Designing a minibinder against a Fusarium NTPase-associated domain

The target is a NACHT-NTPase and P-loop NTPases N-terminal domain-containing protein from the Fusarium solani species complex.

Its sequence, possibly one domain of the protein, is: MGDPLSVAANAIGIISFGIRVCKGLIDYSEAIRGRHQDVDDGINEVQSLLAVFESLDRTITRLETESPENAKSLLKHLRPAEGKLQCLEKVLAEVGVPIDAPNSAKGKMKEAYRAAIYPMKKSKLDGARQNIQSLLGILTLALQTVNLPMP

The starting binder, 65 residues with three helices, is: DPLDLSPGEKAAAARDIARRFRAFVVDQDRRGPSDHARIDRFIDSLVAEMEYKGVEVDAVLAAIN

Structure prediction before any mutation:
Amino acid sequence: MGDPLSVAANAIGIISFGIRVCKGLIDYSEAIRGRHQDVDDGINEVQSLLAVFESLDRTITRLETESPENAKSLLKHLRPAEGKLQCLEKVLAEVGVPIDAPNSAKGKMKEAYRAAIYPMKKSKLDGARQNIQSLLGILTLALQTVNLPMP
Amino acid sequence: DPLDLSPGEKAAAARDIARRFRAFVVDQDRRGPSDHARIDRFIDSLVAEMEYKGVEVDAVLAAIN
């Protein structure tokens, strides 16, 4: 995958996936925070990760036109993040039953289900928080690498 | 409502629905990976029962907590 269009498309794909996973994790955590206040720190961590992905989205858009070499470098850093994002998506699928109409009786009962399953799945959620911290480290370094004018 | 339940009967129904909900959550967790279709159908059945008996969802939610 040395083609500049393929590099940018692959990077955008991973970044878009990361944004979707972060938004799903925030939605789940917001739904249960009233009953499980210990999720507040996790929400802040995911919001930080979302902000990093949004910065990466702006950065890849700029690099696509300005520096194909730096876009390739960014993709190289994004590849390890993809596997960790897949793990986070799997955890989200375990705990996050989809809610289509949150103000309906059905939606409210599904929110109650999300809150009730949380203590039973807490070890997987704790592992997800470690993955979020690892992603923050990897992706913040990737941003610094492609944004800094180095000798 | 179709059954014209008394307020006391509606409260008892809400508590019964809450009990079955809690049992379902435990059973679903014991099975392992979340079966979203099974969860969806179960919740549909409880909502249908609430509508039939004139039980407010908020009364069921209060009984769950």

The site comprises the target's helical stretch from Ala105 to Lys121, its segment from Ala93 to Pro98, and its Arg35. Below, Arg35 and all residues numbered above 65 are the target's, and the rest are the binder's. Structures and effects on binding are computed from a model's assessment of the interface, and none is measured. Each step mutates the parent, the best design so far, and is judged against it.

1. What do Gln28→Leu in helix 1 and Ile43→Lys in helix 2 do? They are predicted to be severely damaging, so the parent stays. Gln28 only grazes target Tyr113, whereas Ile43 rests against Lys106, Met109 and Lys110. The variant cannot be placed reliably, plausibly because a positive charge replaces a hydrophobic group between target lysines.

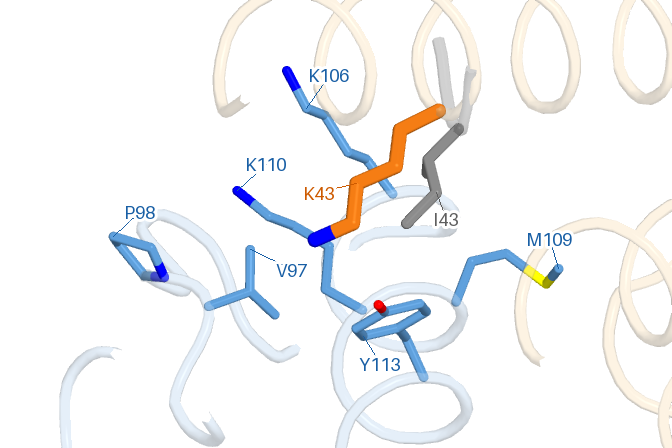
Ile43→Lys, overlaid on the parent's pose near target Lys106, Met109 and Lys110, with the old side chain gray, the new one orange and target residues blue. In every panel, a dashed line is a polar contact in that particular model; a bond that most other predictions lack is treated as absent in the text.

2. How does Ser34→Ala fare in the loop before helix 2? It gives a better predicted binder, which becomes the parent. Serine's hydrogen bond to the backbone of target Glu94 goes, but alanine still touches that residue, and binder His36 gains contact with Ala93. A small nonpolar group may let the loop settle more comfortably.

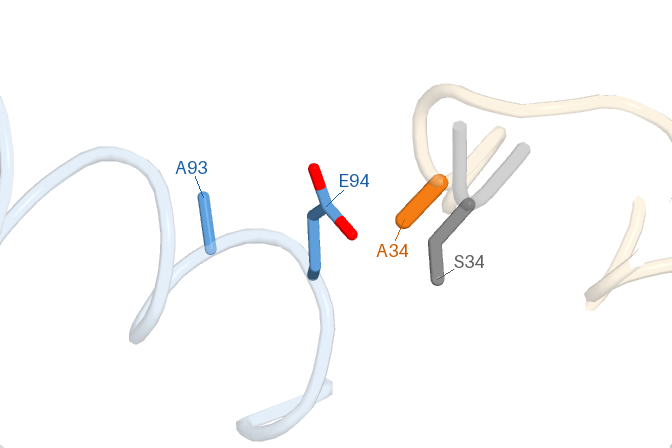
Ser34→Ala beside target Ala93 and Glu94.

3. What follows from Asp1→Gly at the N-terminus and Pro33→Glu in the loop before helix 2? The pair is predicted to be advantageous and is carried forward. Neither position touches the target consistently before or after, so the contacts do not explain the gain.

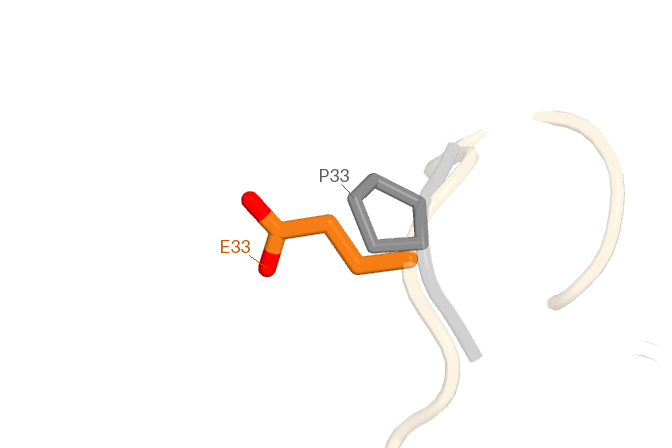
Pro33→Glu, with no target residue near enough to draw.

4. What happens with Asp40→Gly in helix 2? It is predicted to be tolerated, with essentially no change, and the parent stays. Salt bridges to target Lys106 and Lys110 give way to faint contact. These charge pairs may contribute little overall, as is common where water competes for them.

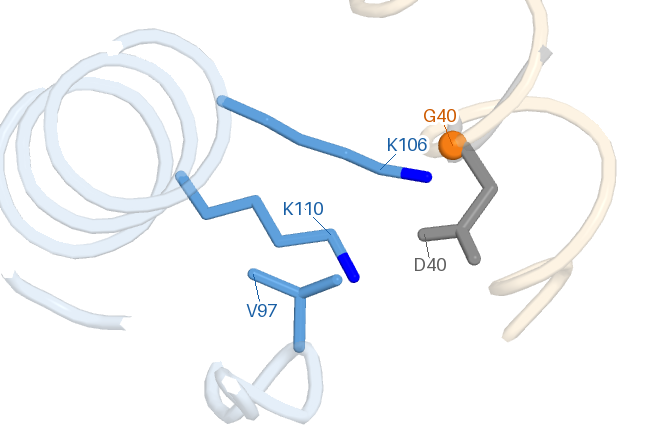
Asp40→Gly near target Val97, Lys106 and Lys110.

5. How do Val25→Asp in helix 1 and Ile64→Thr in helix 3 fare? The variant is a far poorer predicted binder and is dropped. Val25 nestles among target Tyr113, Ala116, Ile117 and Met120, while Ile64 touches Met109. No dependable arrangement emerges afterward. Burying a carboxylate in that hydrophobic patch is the likelier cost, though threonine may contribute.

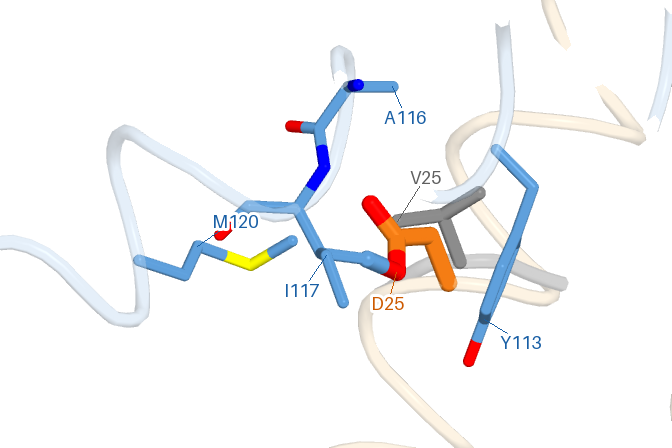
Val25→Asp among target Tyr113, Ala116, Ile117 and Met120.

6. What about Asp29→Glu in helix 1 with Ile64→Val? This is predicted to be damaging and is set aside. Glutamate keeps the salt bridge to target Lys121, but valine loses isoleucine's contact with Met109. Binder Val25 also loses Ile117, and Val26 loses Met120, suggesting that the longer acid or shorter hydrophobe shifts the fit.

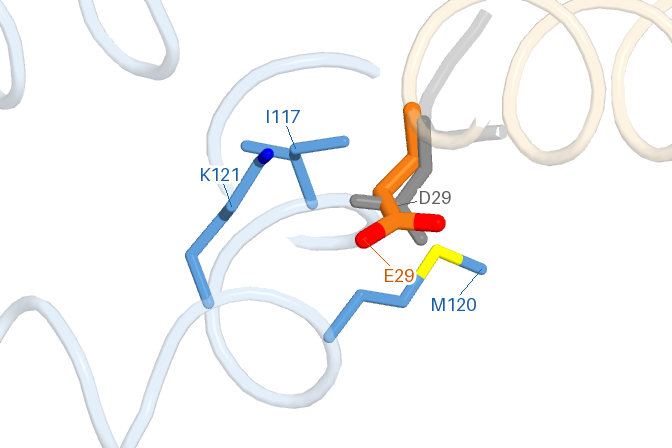
Asp29→Glu beside target Ile117, Met120 and Lys121.

7. What results from Phe21→Tyr in helix 1 and Ile39→Met in helix 2? A poorer predicted binder results, leaving the parent unchanged. Tyrosine hydrogen-bonds to the backbone of target Met109 and Tyr113 but loses phenylalanine's contact with Ala112. Methionine keeps Val97 and Tyr113 and adds Lys110. Binder Val25 meanwhile loses Ala116 and Ile117, so the additions may come at the expense of hydrophobic fit.

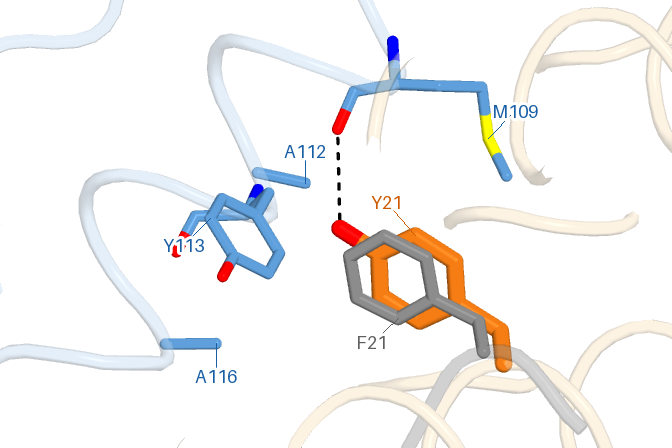
Phe21→Tyr with target Met109, Ala112, Tyr113 and Ala116.

8. What do Val47→Met in helix 2 and Asn65→Trp at the C-terminus bring? They are predicted to be advantageous, and both join the parent. Methionine touches target Ala105 and Lys106, as valine does. Tryptophan trades a hydrogen bond to Arg35 for packing against Arg35, Ala115 and Ala116. Its broad ring plausibly covers more surface, although neither mutation is tested alone.

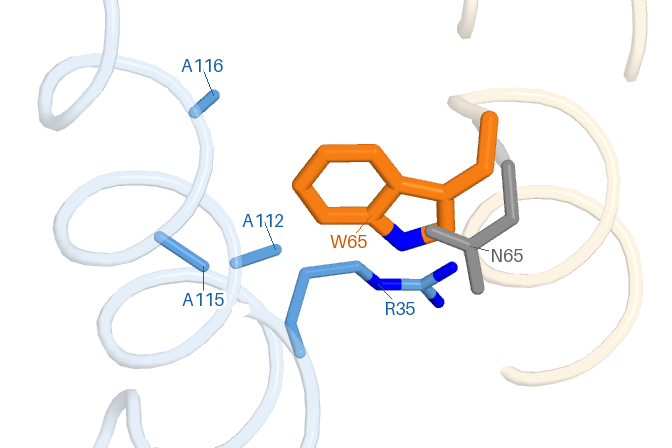
Asn65→Trp near target Arg35, Ala115 and Ala116.

9. How does Asp29→Glu fare alongside Asp58→Leu in helix 3? The pair is predicted to be damaging and is not kept. Glutamate retains the bridge to target Lys121 and adds Ile117, while leucine gives up the bridge to Lys108 and finds no lasting contact. Either the lost charge pair or the longer acid could be responsible.

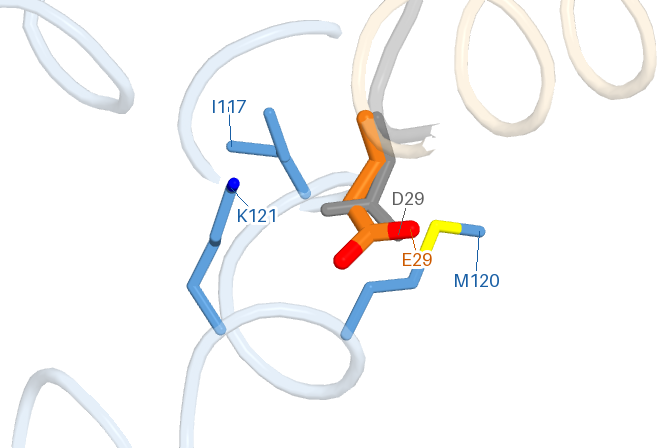
Asp29→Glu with target Ile117, Met120 and Lys121.

10. What comes of Asp29→Trp with Leu61→Glu in helix 3? This much poorer predicted binder is discarded. Tryptophan exchanges the salt bridge to target Lys121 for a hydrogen bond to Met120's backbone. Where Leu61 lies against Lys108 and Met109, glutamate merely brushes Lys108. Losing charge pairing and hydrophobic cover together probably explains the fall.

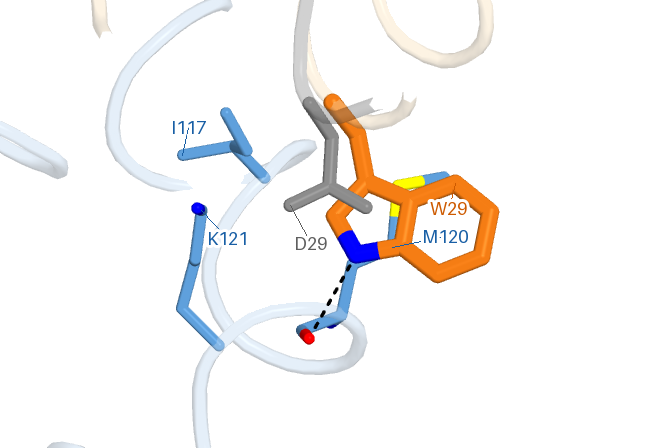
Asp29→Trp beside target Ile117, Met120 and Lys121.

11. What if His36→Asn in helix 2 accompanies Trp65→Asn? The step is predicted to be strongly damaging, and the parent stands. His36 hydrogen-bonds to the backbone of target Ala93 and touches Ala93, Val97 and Pro98, while asparagine retains only Pro98. Asn65 regains its bond to Arg35 but leaves Ala115 and Ala116. Both edges of the interface appear to loosen.

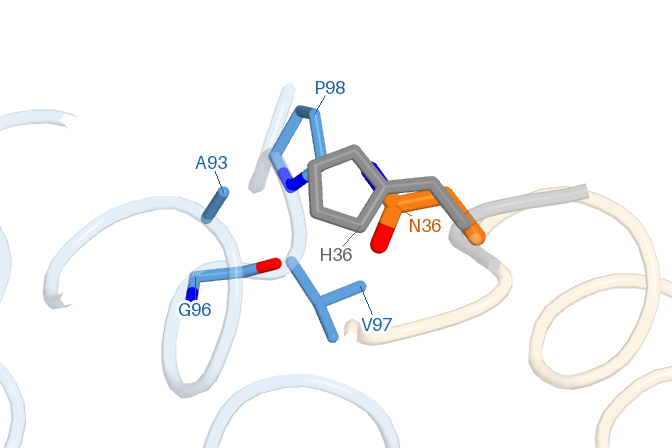
His36→Asn near target Ala93, Gly96, Val97 and Pro98.

12. What does the loop mutation Ala34→Trp do? It makes a poorer predicted binder, so alanine stays. Tryptophan keeps target Ala93 and Glu94, bonds to Glu94's backbone, and reaches Tyr113, Ile117 and Lys121. Binder His36, however, loses its packing against Ala93. The bulk may displace the loop enough to outweigh the added contacts.

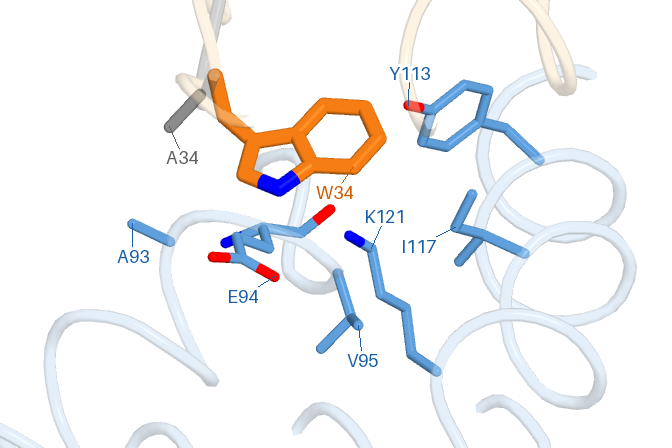
Ala34→Trp with target Ala93, Glu94, Tyr113, Ile117 and Lys121.

13. How do Val26→Tyr and Gln28→Val fare in helix 1? They are predicted to be damaging and are left behind. Position 26 still touches target Met120, and position 28 still skims Tyr113. Binder Phe24 loses Tyr113, hinting at an indirect disturbance, but the contacts explain little more.

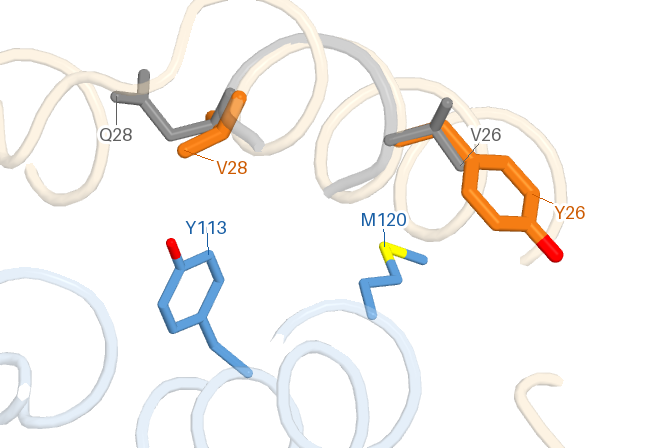
Val26→Tyr and Gln28→Val near target Tyr113 and Met120.

14. What follows from Phe24→Lys in helix 1 with Asp40→Ser? The result is a far poorer predicted binder, which is dropped. Lysine loses the ring's contact with target Tyr113, and serine replaces the bridges to Lys106 and Lys110 with a hydrogen bond to Lys106. Since an earlier parent tolerates glycine at 40, losing Phe24 is the likelier cause.

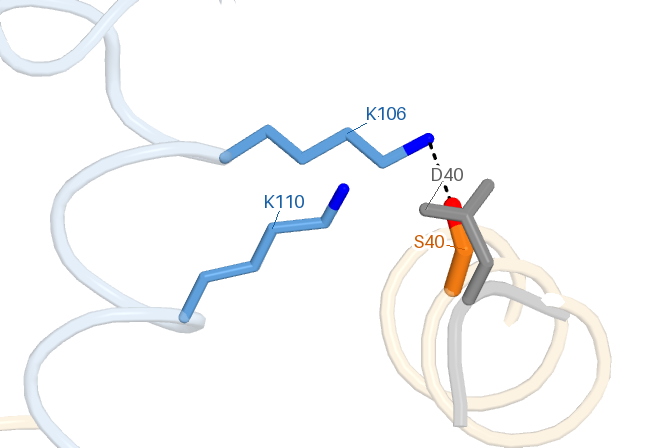
Asp40→Ser beside target Lys106 and Lys110.

15. What happens with Phe21→Ile and Leu61→Val? Together they are predicted to be severely damaging, and neither is kept. Isoleucine retains target Tyr113 but loses Met109 and Ala112. Valine leaves Met109 and only grazes Lys108 and Ala112, while binder Asp58 loses its bridge to Lys108. Though still hydrophobic, these smaller side chains seem to lack the necessary reach.

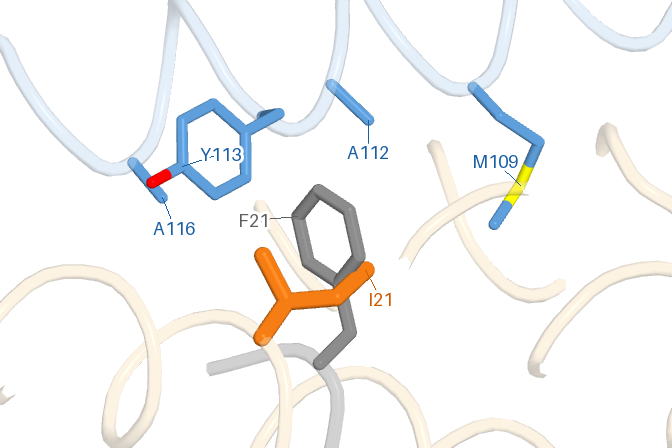
Phe21→Ile with target Met109, Ala112, Tyr113 and Ala116.

16. What about Asp29→His with Trp65→Asn? The variant is a poorer predicted binder, so the parent remains. Histidine offers target Lys121 a hydrogen bond in place of a salt bridge, and asparagine bonds to Arg35 without covering Ala115 and Ala116. Either exchange could account for the decline.

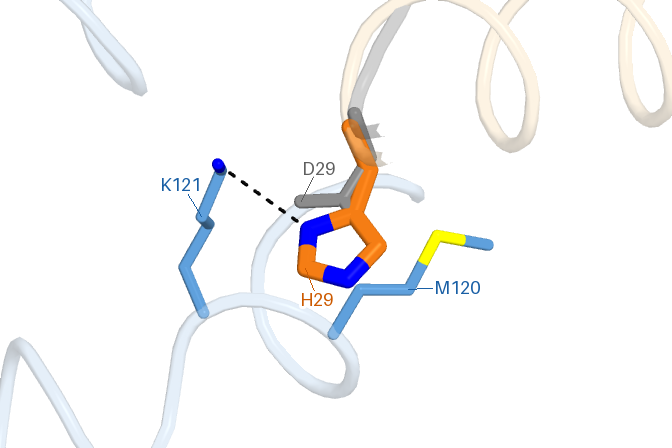
Asp29→His beside target Met120 and Lys121.

17. How does Asp29→Tyr fare with Asp44→Glu in helix 2? The pair is predicted to be highly damaging and is discarded. Glutamate preserves the bridge to target Lys106, whereas tyrosine touches Met120 and Lys121 without aspartate's charge pairing. That points toward position 29, though it does not isolate it.

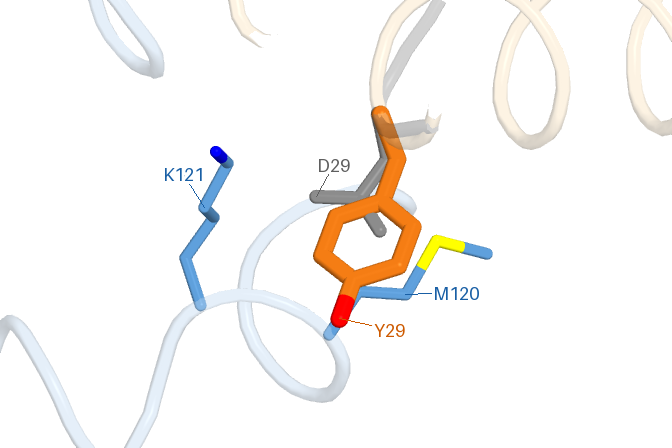
Asp29→Tyr beside target Met120 and Lys121.

18. What do Gln28→Leu and, in helix 3, Val60→Trp produce? They give a poorer predicted binder and are not adopted. Leucine makes fuller contact with target Tyr113, and tryptophan adds Ala112 to valine's contact with Met109. Yet binder Phe21 loses Met109 and Phe24 loses Tyr113, suggesting that the newcomers crowd out the existing rings.

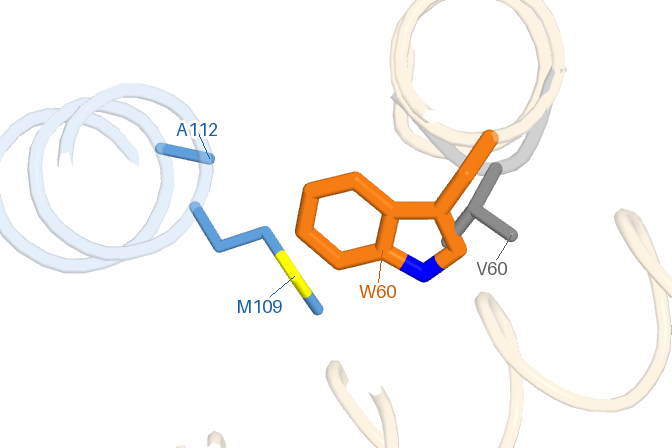
Val60→Trp near target Met109 and Ala112.

19. What results from Phe21→Tyr with Val25→Lys? The combination is predicted to be severely damaging, and the parent stays. The original residues cover the target's hydrophobic face from Met109 to Met120, and the variant has no trustworthy placement. Tyrosine still allows a defined complex in step 7, so charge at position 25, as in step 5, is the stronger suspect.

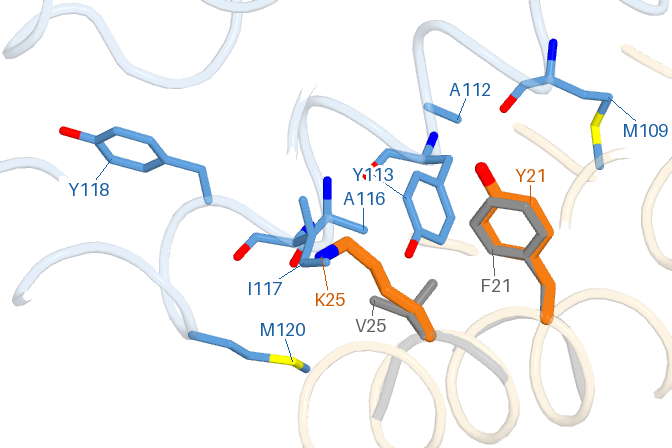
Phe21→Tyr and Val25→Lys, overlaid on the parent's pose near target Met109, Tyr113, Ile117 and Met120.

The best design comes from step 8 and carries Asp1→Gly, Pro33→Glu, Ser34→Ala, Val47→Met and Asn65→Trp. It is a far better predicted binder than the start, with a confidently modelled interface.

Its sequence is: GPLDLSPGEKAAAARDIARRFRAFVVDQDRRGEADHARIDRFIDSLMAEMEYKGVEVDAVLAAIW

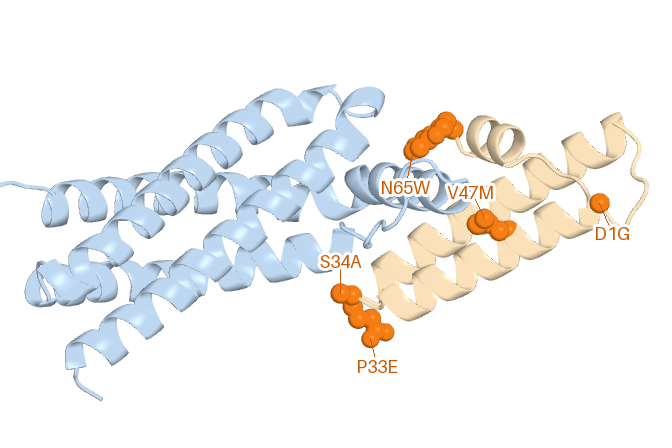
The final complex, with the target pale blue, the binder pale orange and side chains that differ from the start as orange spheres.

What does this target want from a binder? The predictions favor a closely fitted hydrophobic center, with Phe21, Phe24, Val25, Ile43 and Leu61 covering the target face around Met109, Tyr113 and Met120. At the edges they favor a small alanine at 34, histidine at 36 against target Ala93 to Pro98, and tryptophan at 65, introduced together with Met47. Aspartate at 29 facing Lys121, and perhaps at 58 facing Lys108, appears useful, while the charge at 40 seems dispensable. Most of these preferences are inferred from paired mutations.

The predictions disfavor charges in the hydrophobic center, shrinking positions 21 and 61 together, and extra bulk at 34 or, probably, 29 and 60. Added contacts tend not to pay when they displace packing that already fits.